Biochemist: The surface this binder covers, on the eukaryotic small ribosomal subunit protein uS10, is a hydrophobic stretch of helices and strands edged with charged side chains. The binder is a 63-residue helical miniprotein.

The target sequence is MSQVAKDQKEQQIPSTVHRIRITLTSRNVRNLEKVCSDLVNRAKDKQLRVKGPVRLPTKILKITTRKTPNGEGSKTWETYEMRIHKRLIDLHSPSEIVKQITSIHIEPGVEVEVTIAQ

The starting binder is GDREEFYRYMDEAEEAFREGDREAGVLALVEAFIVLIIGADEIPKEEVERMIRRFLEVRRRYL

Structural biologist: Every structure and outcome here is computed, and none is measured. Each round is compared with the parent, the best design so far. Changes are always in the binder, and the partners we name for its residues belong to the target.

Biochemist: We begin with aspartate in place of Glu5, which pairs with Arg42, and serine in place of Glu31, which pairs with Lys34 but lies against the like-charged Asp38. What happens?

Structural biologist: The modelled interface holds level, so the parent stays. Asp5 keeps the salt bridge, while Ser31 only grazes Val35. Losing an attraction and a repulsion together may even out.

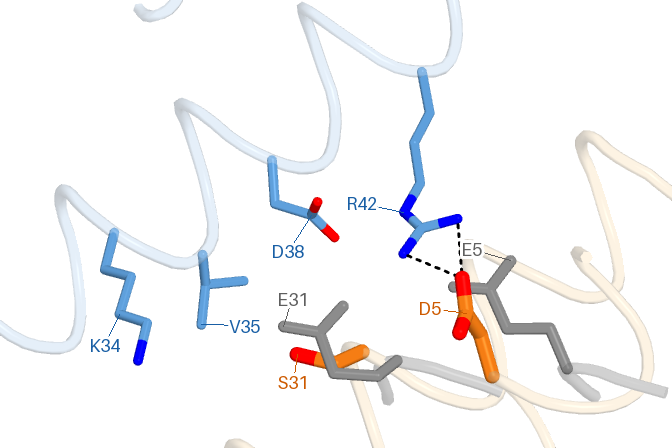
Serine in place of Glu31 and aspartate in place of Glu5, near the target's Lys34, Asp38 and Arg42, with old side chains gray, new ones orange and target residues blue. Each close-up shows one of several predicted models, with close polar atoms joined by dashes; a bond that most other predictions lack is treated as absent in the text.

Biochemist: What about aspartate in place of Glu31, with arginine in place of Ile34, which rests on Leu39?

Structural biologist: The modelled interface deteriorates sharply, and no reliable placement of the binder emerges. Arginine probably puts charge into a hydrophobic contact, though aspartate may share the blame.

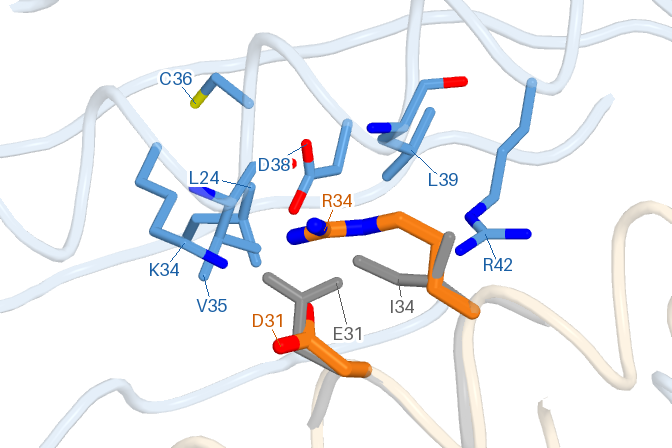
Arginine in place of Ile34 and aspartate in place of Glu31, overlaid on the parent's pose near the target's Lys34, Asp38 and Leu39.

Biochemist: And valine in place of Glu31, with glutamate in place of Leu36, which has no lasting partner?

Structural biologist: The modelled interface deteriorates, leaving the binder's position uncertain. The binder's residue 36 lies near the target's Ile97 and Ile101, plausibly poor company for a carboxylate, but neither change is isolated.

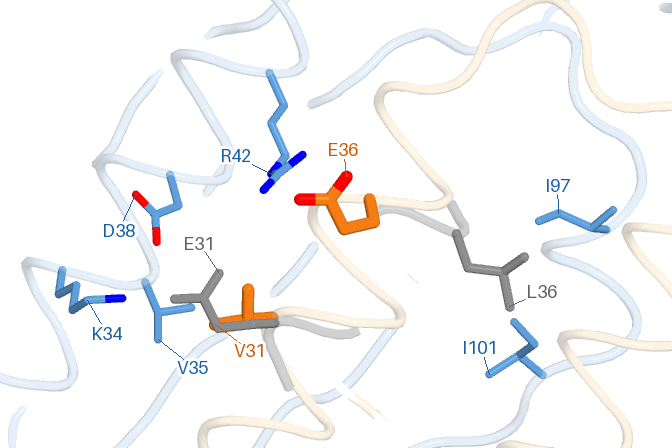
Valine in place of Glu31 and glutamate in place of Leu36, overlaid on the parent's pose near the target's Asp38, Ile97 and Ile101.

Biochemist: Next comes arginine in place of Tyr9, which brushes Arg42, and phenylalanine in place of Arg59, which brushes Ile104.

Structural biologist: There is a steep deterioration in the modelled interface, with no dependable pose. Arg9 might repel the target's Arg42, but such light contacts hardly explain the size of the loss.

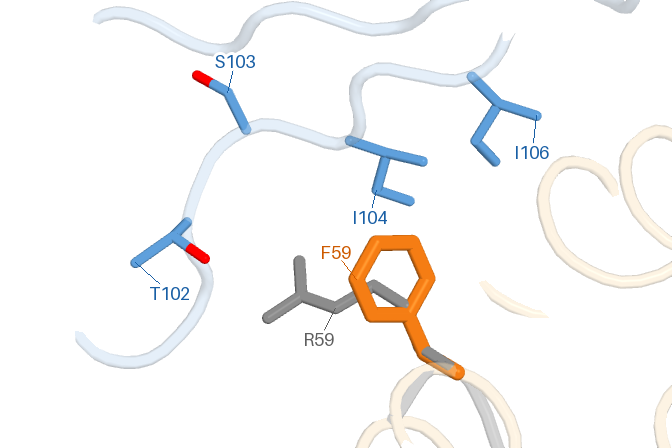
Phenylalanine in place of Arg59, overlaid on the parent's pose near the target's Ile104 and Ile106.

Biochemist: How about asparagine in place of Leu27, which leans on Asn31, and aspartate in place of Ile34, the partner of Leu39?

Structural biologist: The modelled interface deteriorates badly, and the docking is unresolved. Both charges have now fared poorly at binder position 34, suggesting it needs a hydrocarbon, although each came with another change.

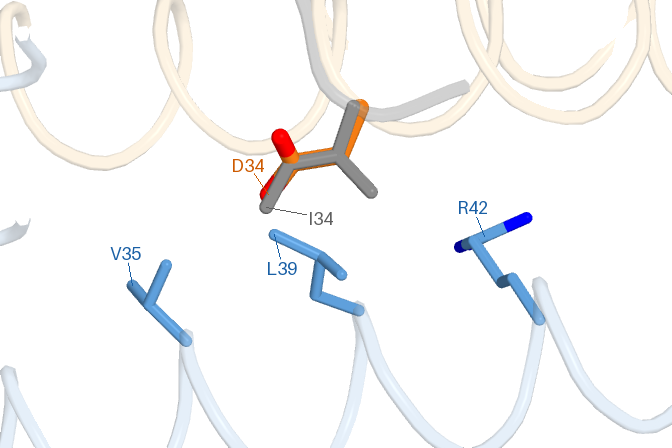
Aspartate in place of Ile34, overlaid on the parent's pose near the target's Val35, Leu39 and Arg42.

Biochemist: Take phenylalanine in place of Glu31, beside Lys34 and Asp38, and valine in place of Ile38, which touches Arg42, Ala43, Lys46 and Leu91.

Structural biologist: The modelled interface improves, and this becomes the parent. Phe31 lies across Lys34, Val35 and Asp38, Val38 keeps Arg42 and Lys46, and the binder's Ile34 gains Val35. The ring may supply packing without charge repulsion, but the credit belongs to the pair.

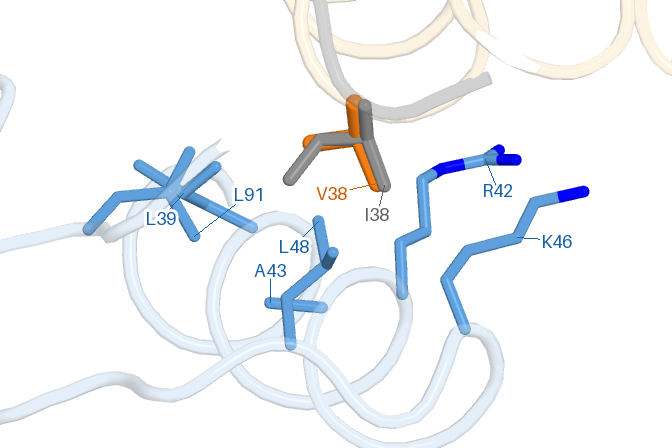
Valine in place of Ile38, near the target's Arg42, Ala43, Lys46 and Leu91.

Biochemist: What does leucine in place of Phe33 do? That ring sits against Ile101, Ile104, Val112 and Val114.

Structural biologist: Alone, it improves the modelled interface and is carried forward. Leu33 keeps Ile104 and Val112, while the binder's Leu36 picks up Ile101 and its Val38 picks up Leu39. A smaller side chain probably lets the helix settle more snugly.

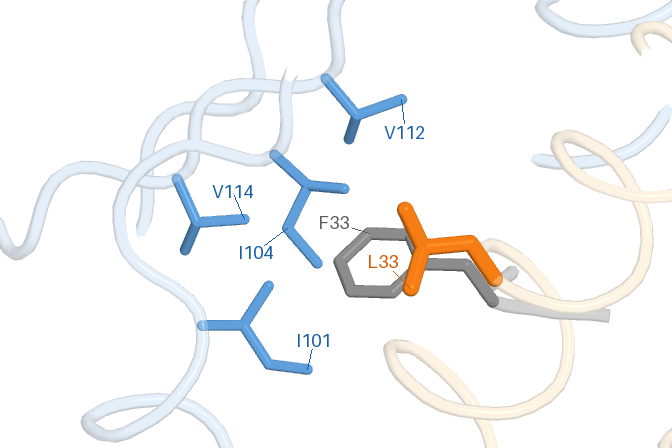
Leucine in place of Phe33, among the target's Ile101, Ile104, Val112 and Val114.

Biochemist: Then phenylalanine in place of Leu33, now on Ile104 and Val112, with tryptophan in place of Phe55, which covers Ile104 and Ile106?

Structural biologist: The modelled interface deteriorates greatly. Phe33 regains its old partners and Trp55 keeps those of Phe55, but the binder's Leu36 loses Ile101 and its Val26 loses Glu107 and Val110. Undoing the previous gain presumably costs something, and tryptophan may add crowding.

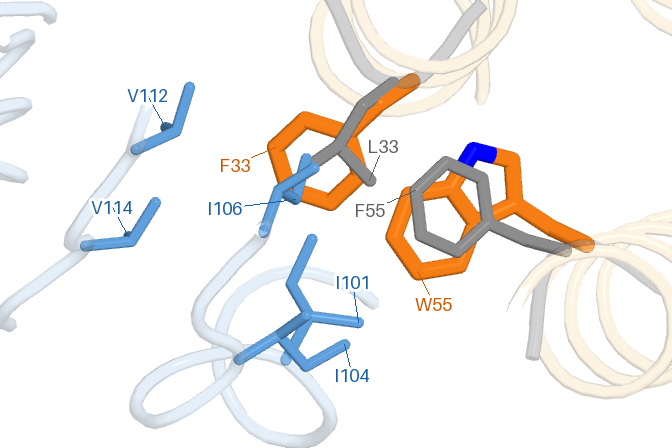
Phenylalanine in place of Leu33 and tryptophan in place of Phe55, near the target's Ile101, Ile104 and Ile106.

Biochemist: Val26 nestles against Ile106, Glu107 and Val110. What about alanine in place of Val26?

Structural biologist: The modelled interface deteriorates. Ala26 touches Pro108 instead, the binder's Arg22 loses its salt bridge to Glu107, and its Glu23 loses hydrogen bonds to Asn28 and Asn31. Valine's bulk seems to seat this end of the helix.

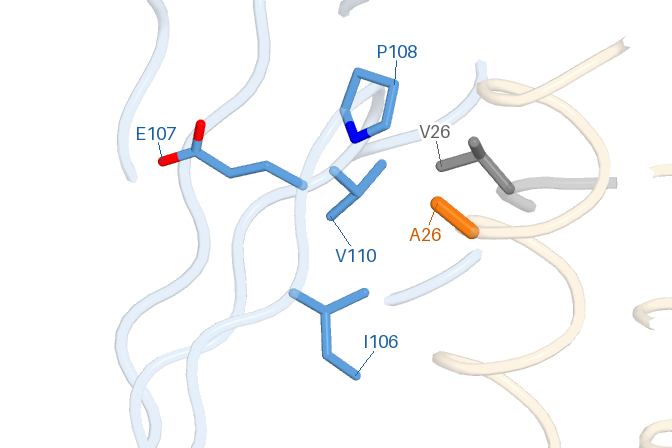
Alanine in place of Val26, near the target's Ile106, Glu107, Pro108 and Val110.

Biochemist: And threonine in place of Val30, which contacts Val35?

Structural biologist: Little changes in the modelled interface, and valine stays. Thr30 keeps Val35 and adds Ile106. Its similar branched shape probably fills the same space.

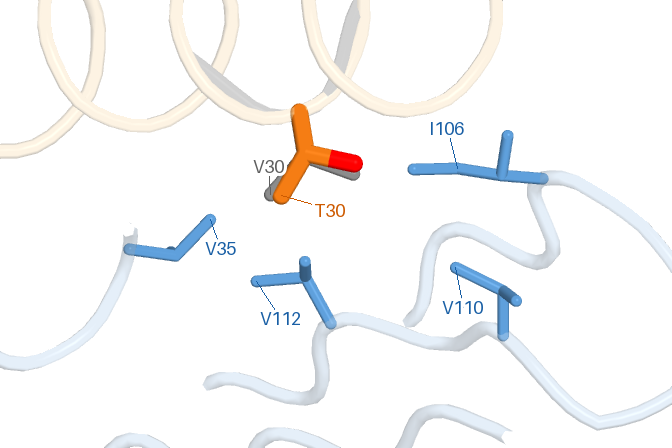
Threonine in place of Val30, near the target's Val35 and Ile106.

Biochemist: Suppose we have tyrosine in place of Phe31, over Lys34, Val35 and Asp38, and methionine in place of Glu42, which pairs with Lys46.

Structural biologist: The modelled interface is about the same, so neither is kept. Tyr31 loses Lys34 but hydrogen-bonds to Asp38, and Met42 finds no regular partner. Either ring appears acceptable, though gains and losses could be cancelling.

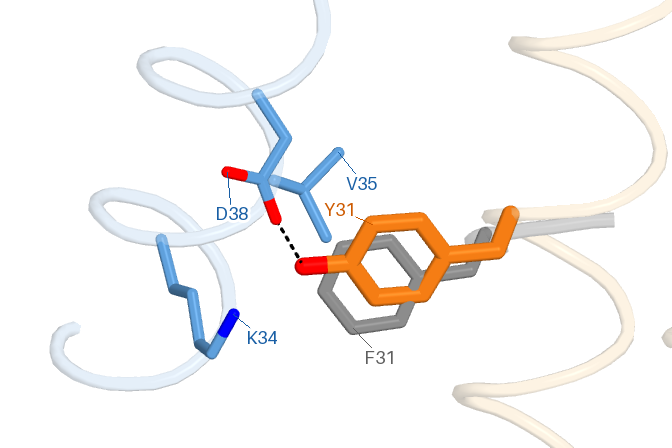
Tyrosine in place of Phe31, beside the target's Lys34, Val35 and Asp38.

Biochemist: What of phenylalanine in place of Leu27, against Asn31?

Structural biologist: This single change makes the modelled interface deteriorate severely. Phe27 touches both Asn31 and Val35, so the contacts don't explain it. Perhaps a rigid ring fits this edge awkwardly.

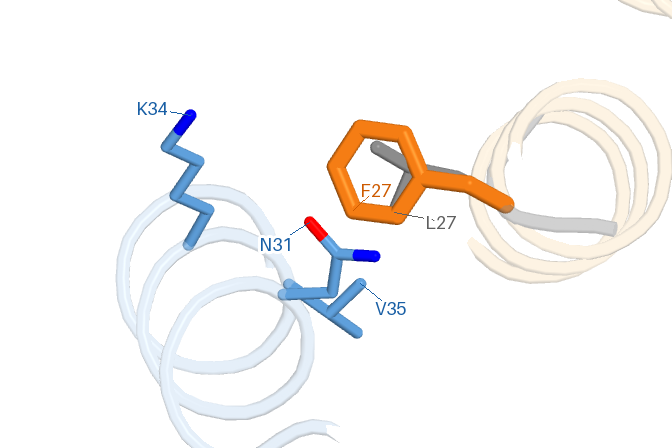
Phenylalanine in place of Leu27, near the target's Asn31, Lys34 and Val35.

Biochemist: And arginine in place of Glu19, in the first helix, with no consistent target contact?

Structural biologist: The modelled interface is essentially unchanged, as is the parent. Arg19 has no partner either, so the charge reversal is probably too distant to matter.

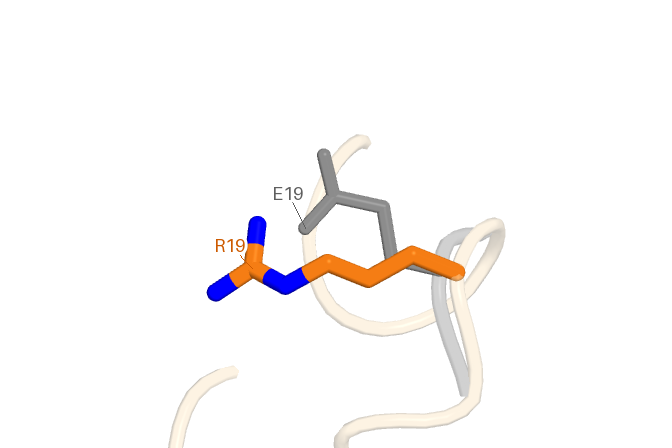
Arginine in place of Glu19, with no target residue close enough to be drawn.

Biochemist: Now arginine in place of Leu27, on Asn31, and serine in place of Ala40, which skims Ser95 and Ile97.

Structural biologist: Together they make the modelled interface deteriorate. Arg27 still touches Asn31, and Ser40 hydrogen-bonds to Ser95. Arginine may dislike the target's nearby Lys34, or the hydroxyl may not repay its lost water, but the cause is unclear.

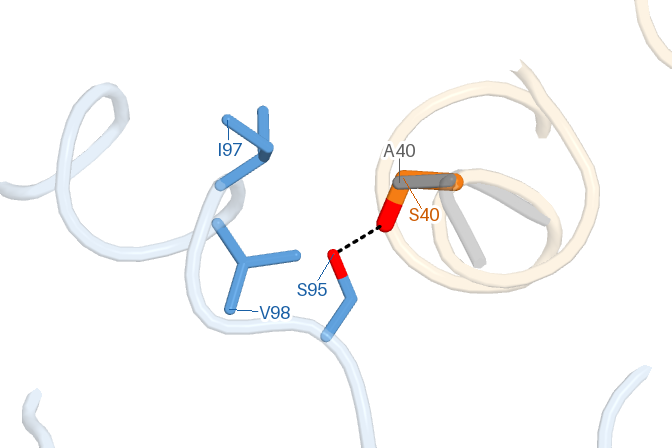
Serine in place of Ala40, near the target's Ser95, Ile97 and Val98.

Biochemist: What about aspartate in place of Leu33, on Ile104 and Val112, with tyrosine in place of Gly39, which just reaches Lys46?

Structural biologist: The modelled interface deteriorates drastically, with no trustworthy arrangement of the chains. Burying a carboxylate among hydrophobic residues is the likely cost, though tyrosine could also lack room.

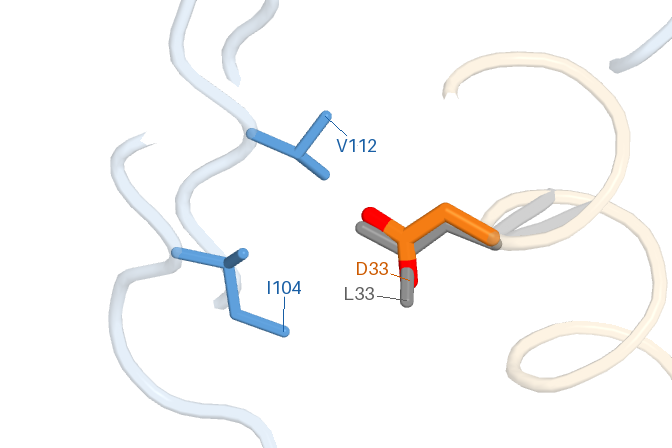
Aspartate in place of Leu33, overlaid on the parent's pose near the target's Ile104 and Val112.

Biochemist: And glutamine in place of Leu27, the neighbour of Asn31?

Structural biologist: The modelled interface neither improves nor deteriorates appreciably, and leucine stays. Gln27 touches Asn31 and hydrogen-bonds to its backbone. A flexible, neutral side chain of moderate size seems to suit this position, whether polar or not.

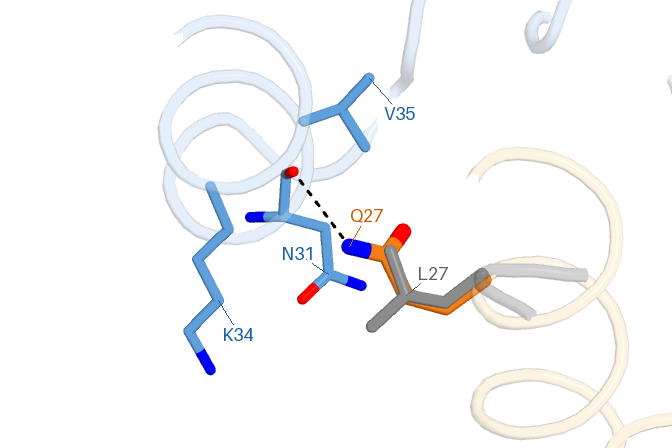
Glutamine in place of Leu27, near the target's Asn31, Lys34 and Val35.

Biochemist: Consider aspartate in place of Glu5, paired with Arg42, and asparagine in place of Arg22, paired with Glu107.

Structural biologist: Here the modelled interface deteriorates. Asp5 keeps its salt bridge, but Asn22 has no stable partner, and the binder's Phe55 slips off Ile104. Since Asp5 was tolerated in an earlier pairing, the lost bridge to Glu107 is the likelier cause.

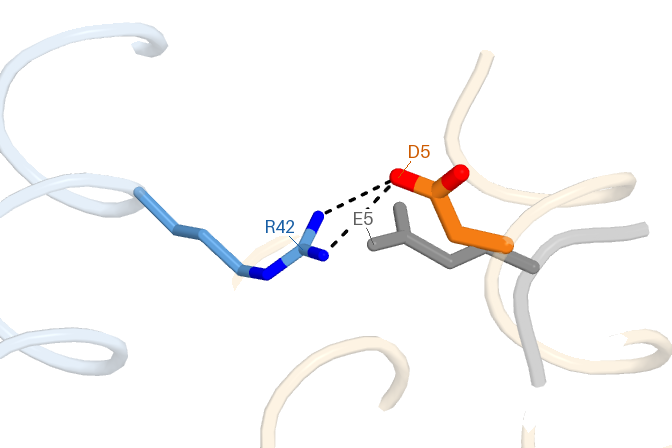
Aspartate in place of Glu5, beside the target's Arg42.

Biochemist: How does histidine in place of Phe31 fare, with glutamate in place of Val38? Phe31 covers Lys34, Val35 and Asp38, and Val38 meets Leu39, Arg42 and Lys46.

Structural biologist: The modelled interface deteriorates heavily, and the binder cannot be placed with confidence. Despite the positive charges nearby, binder position 38 probably needs to pack against Leu39 and the carbon stems of Arg42 and Lys46. Histidine may contribute too.

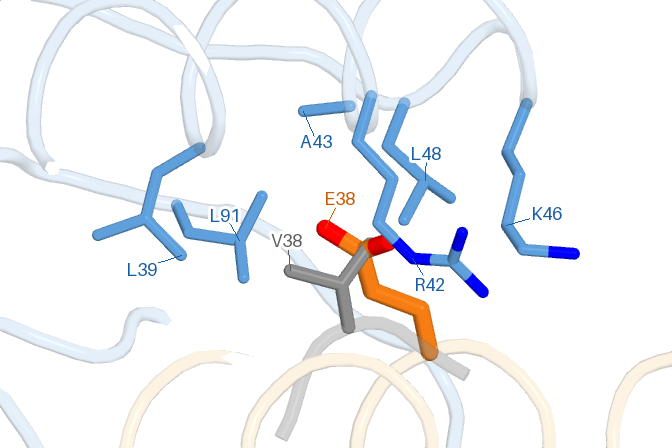
Glutamate in place of Val38, overlaid on the parent's pose near the target's Leu39, Arg42 and Lys46.

Biochemist: And phenylalanine in place of Asp41, which lies on Pro94 and Ser95, with leucine in place of Ile52, which grazes Gln100 and Ile101?

Structural biologist: The modelled interface improves, and both are kept. Phe41 retains Pro94 and Ser95 and extends to Lys46 and Leu48, while Leu52 settles onto Ile101. Both plausibly bury more nonpolar surface, though their shares can't be separated.

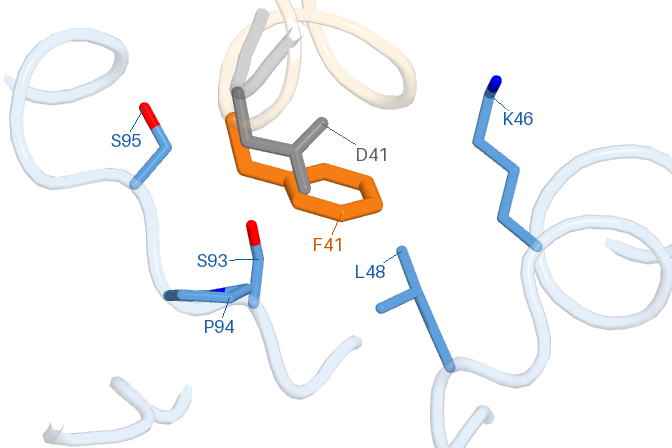
Phenylalanine in place of Asp41, near the target's Lys46, Leu48, Pro94 and Ser95.

Biochemist: Which design comes out best overall?

Structural biologist: That one, carrying Phe31, Leu33, Val38, Phe41 and Leu52. Its modelled interface is confidently predicted and greatly improved over the start.

Its sequence is GDREEFYRYMDEAEEAFREGDREAGVLALVFALIVLIVGAFEIPKEEVERMLRRFLEVRRRYL

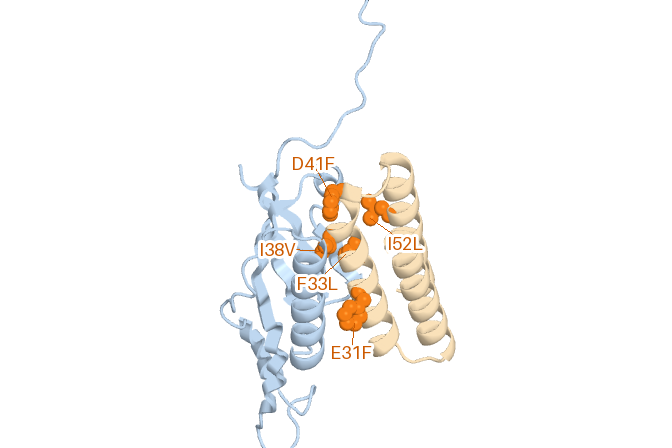
The whole final complex, with the target pale blue, the binder pale orange and side chains that differ from the start as orange spheres.

Biochemist: So what does this target want from a binder?

Structural biologist: The predictions favor a hydrophobic face on the binder's second helix: Val26 against Ile106 and Val110, valine or threonine at 30, leucine at 33 against Ile104 and Val112, and Ile34 and Val38 against Leu39. They favor an aromatic ring at 31 across Val35 and Asp38, and Phe41 by Leu48 and Pro94 together with Leu52 on Ile101, although those gains came from paired changes. Around the rim, the best design has Arg22 paired with Glu107 and acidic residues facing Arg42 and Lys46.

They disfavor shrinking the binder's Val26 to alanine, or putting phenylalanine at 33 or at 27, where leucine or glutamine serves. With less certainty, they also argue against tryptophan at 55 and against charges at binder positions 33, 34, 36 and 38, which face the target's hydrophobic surface.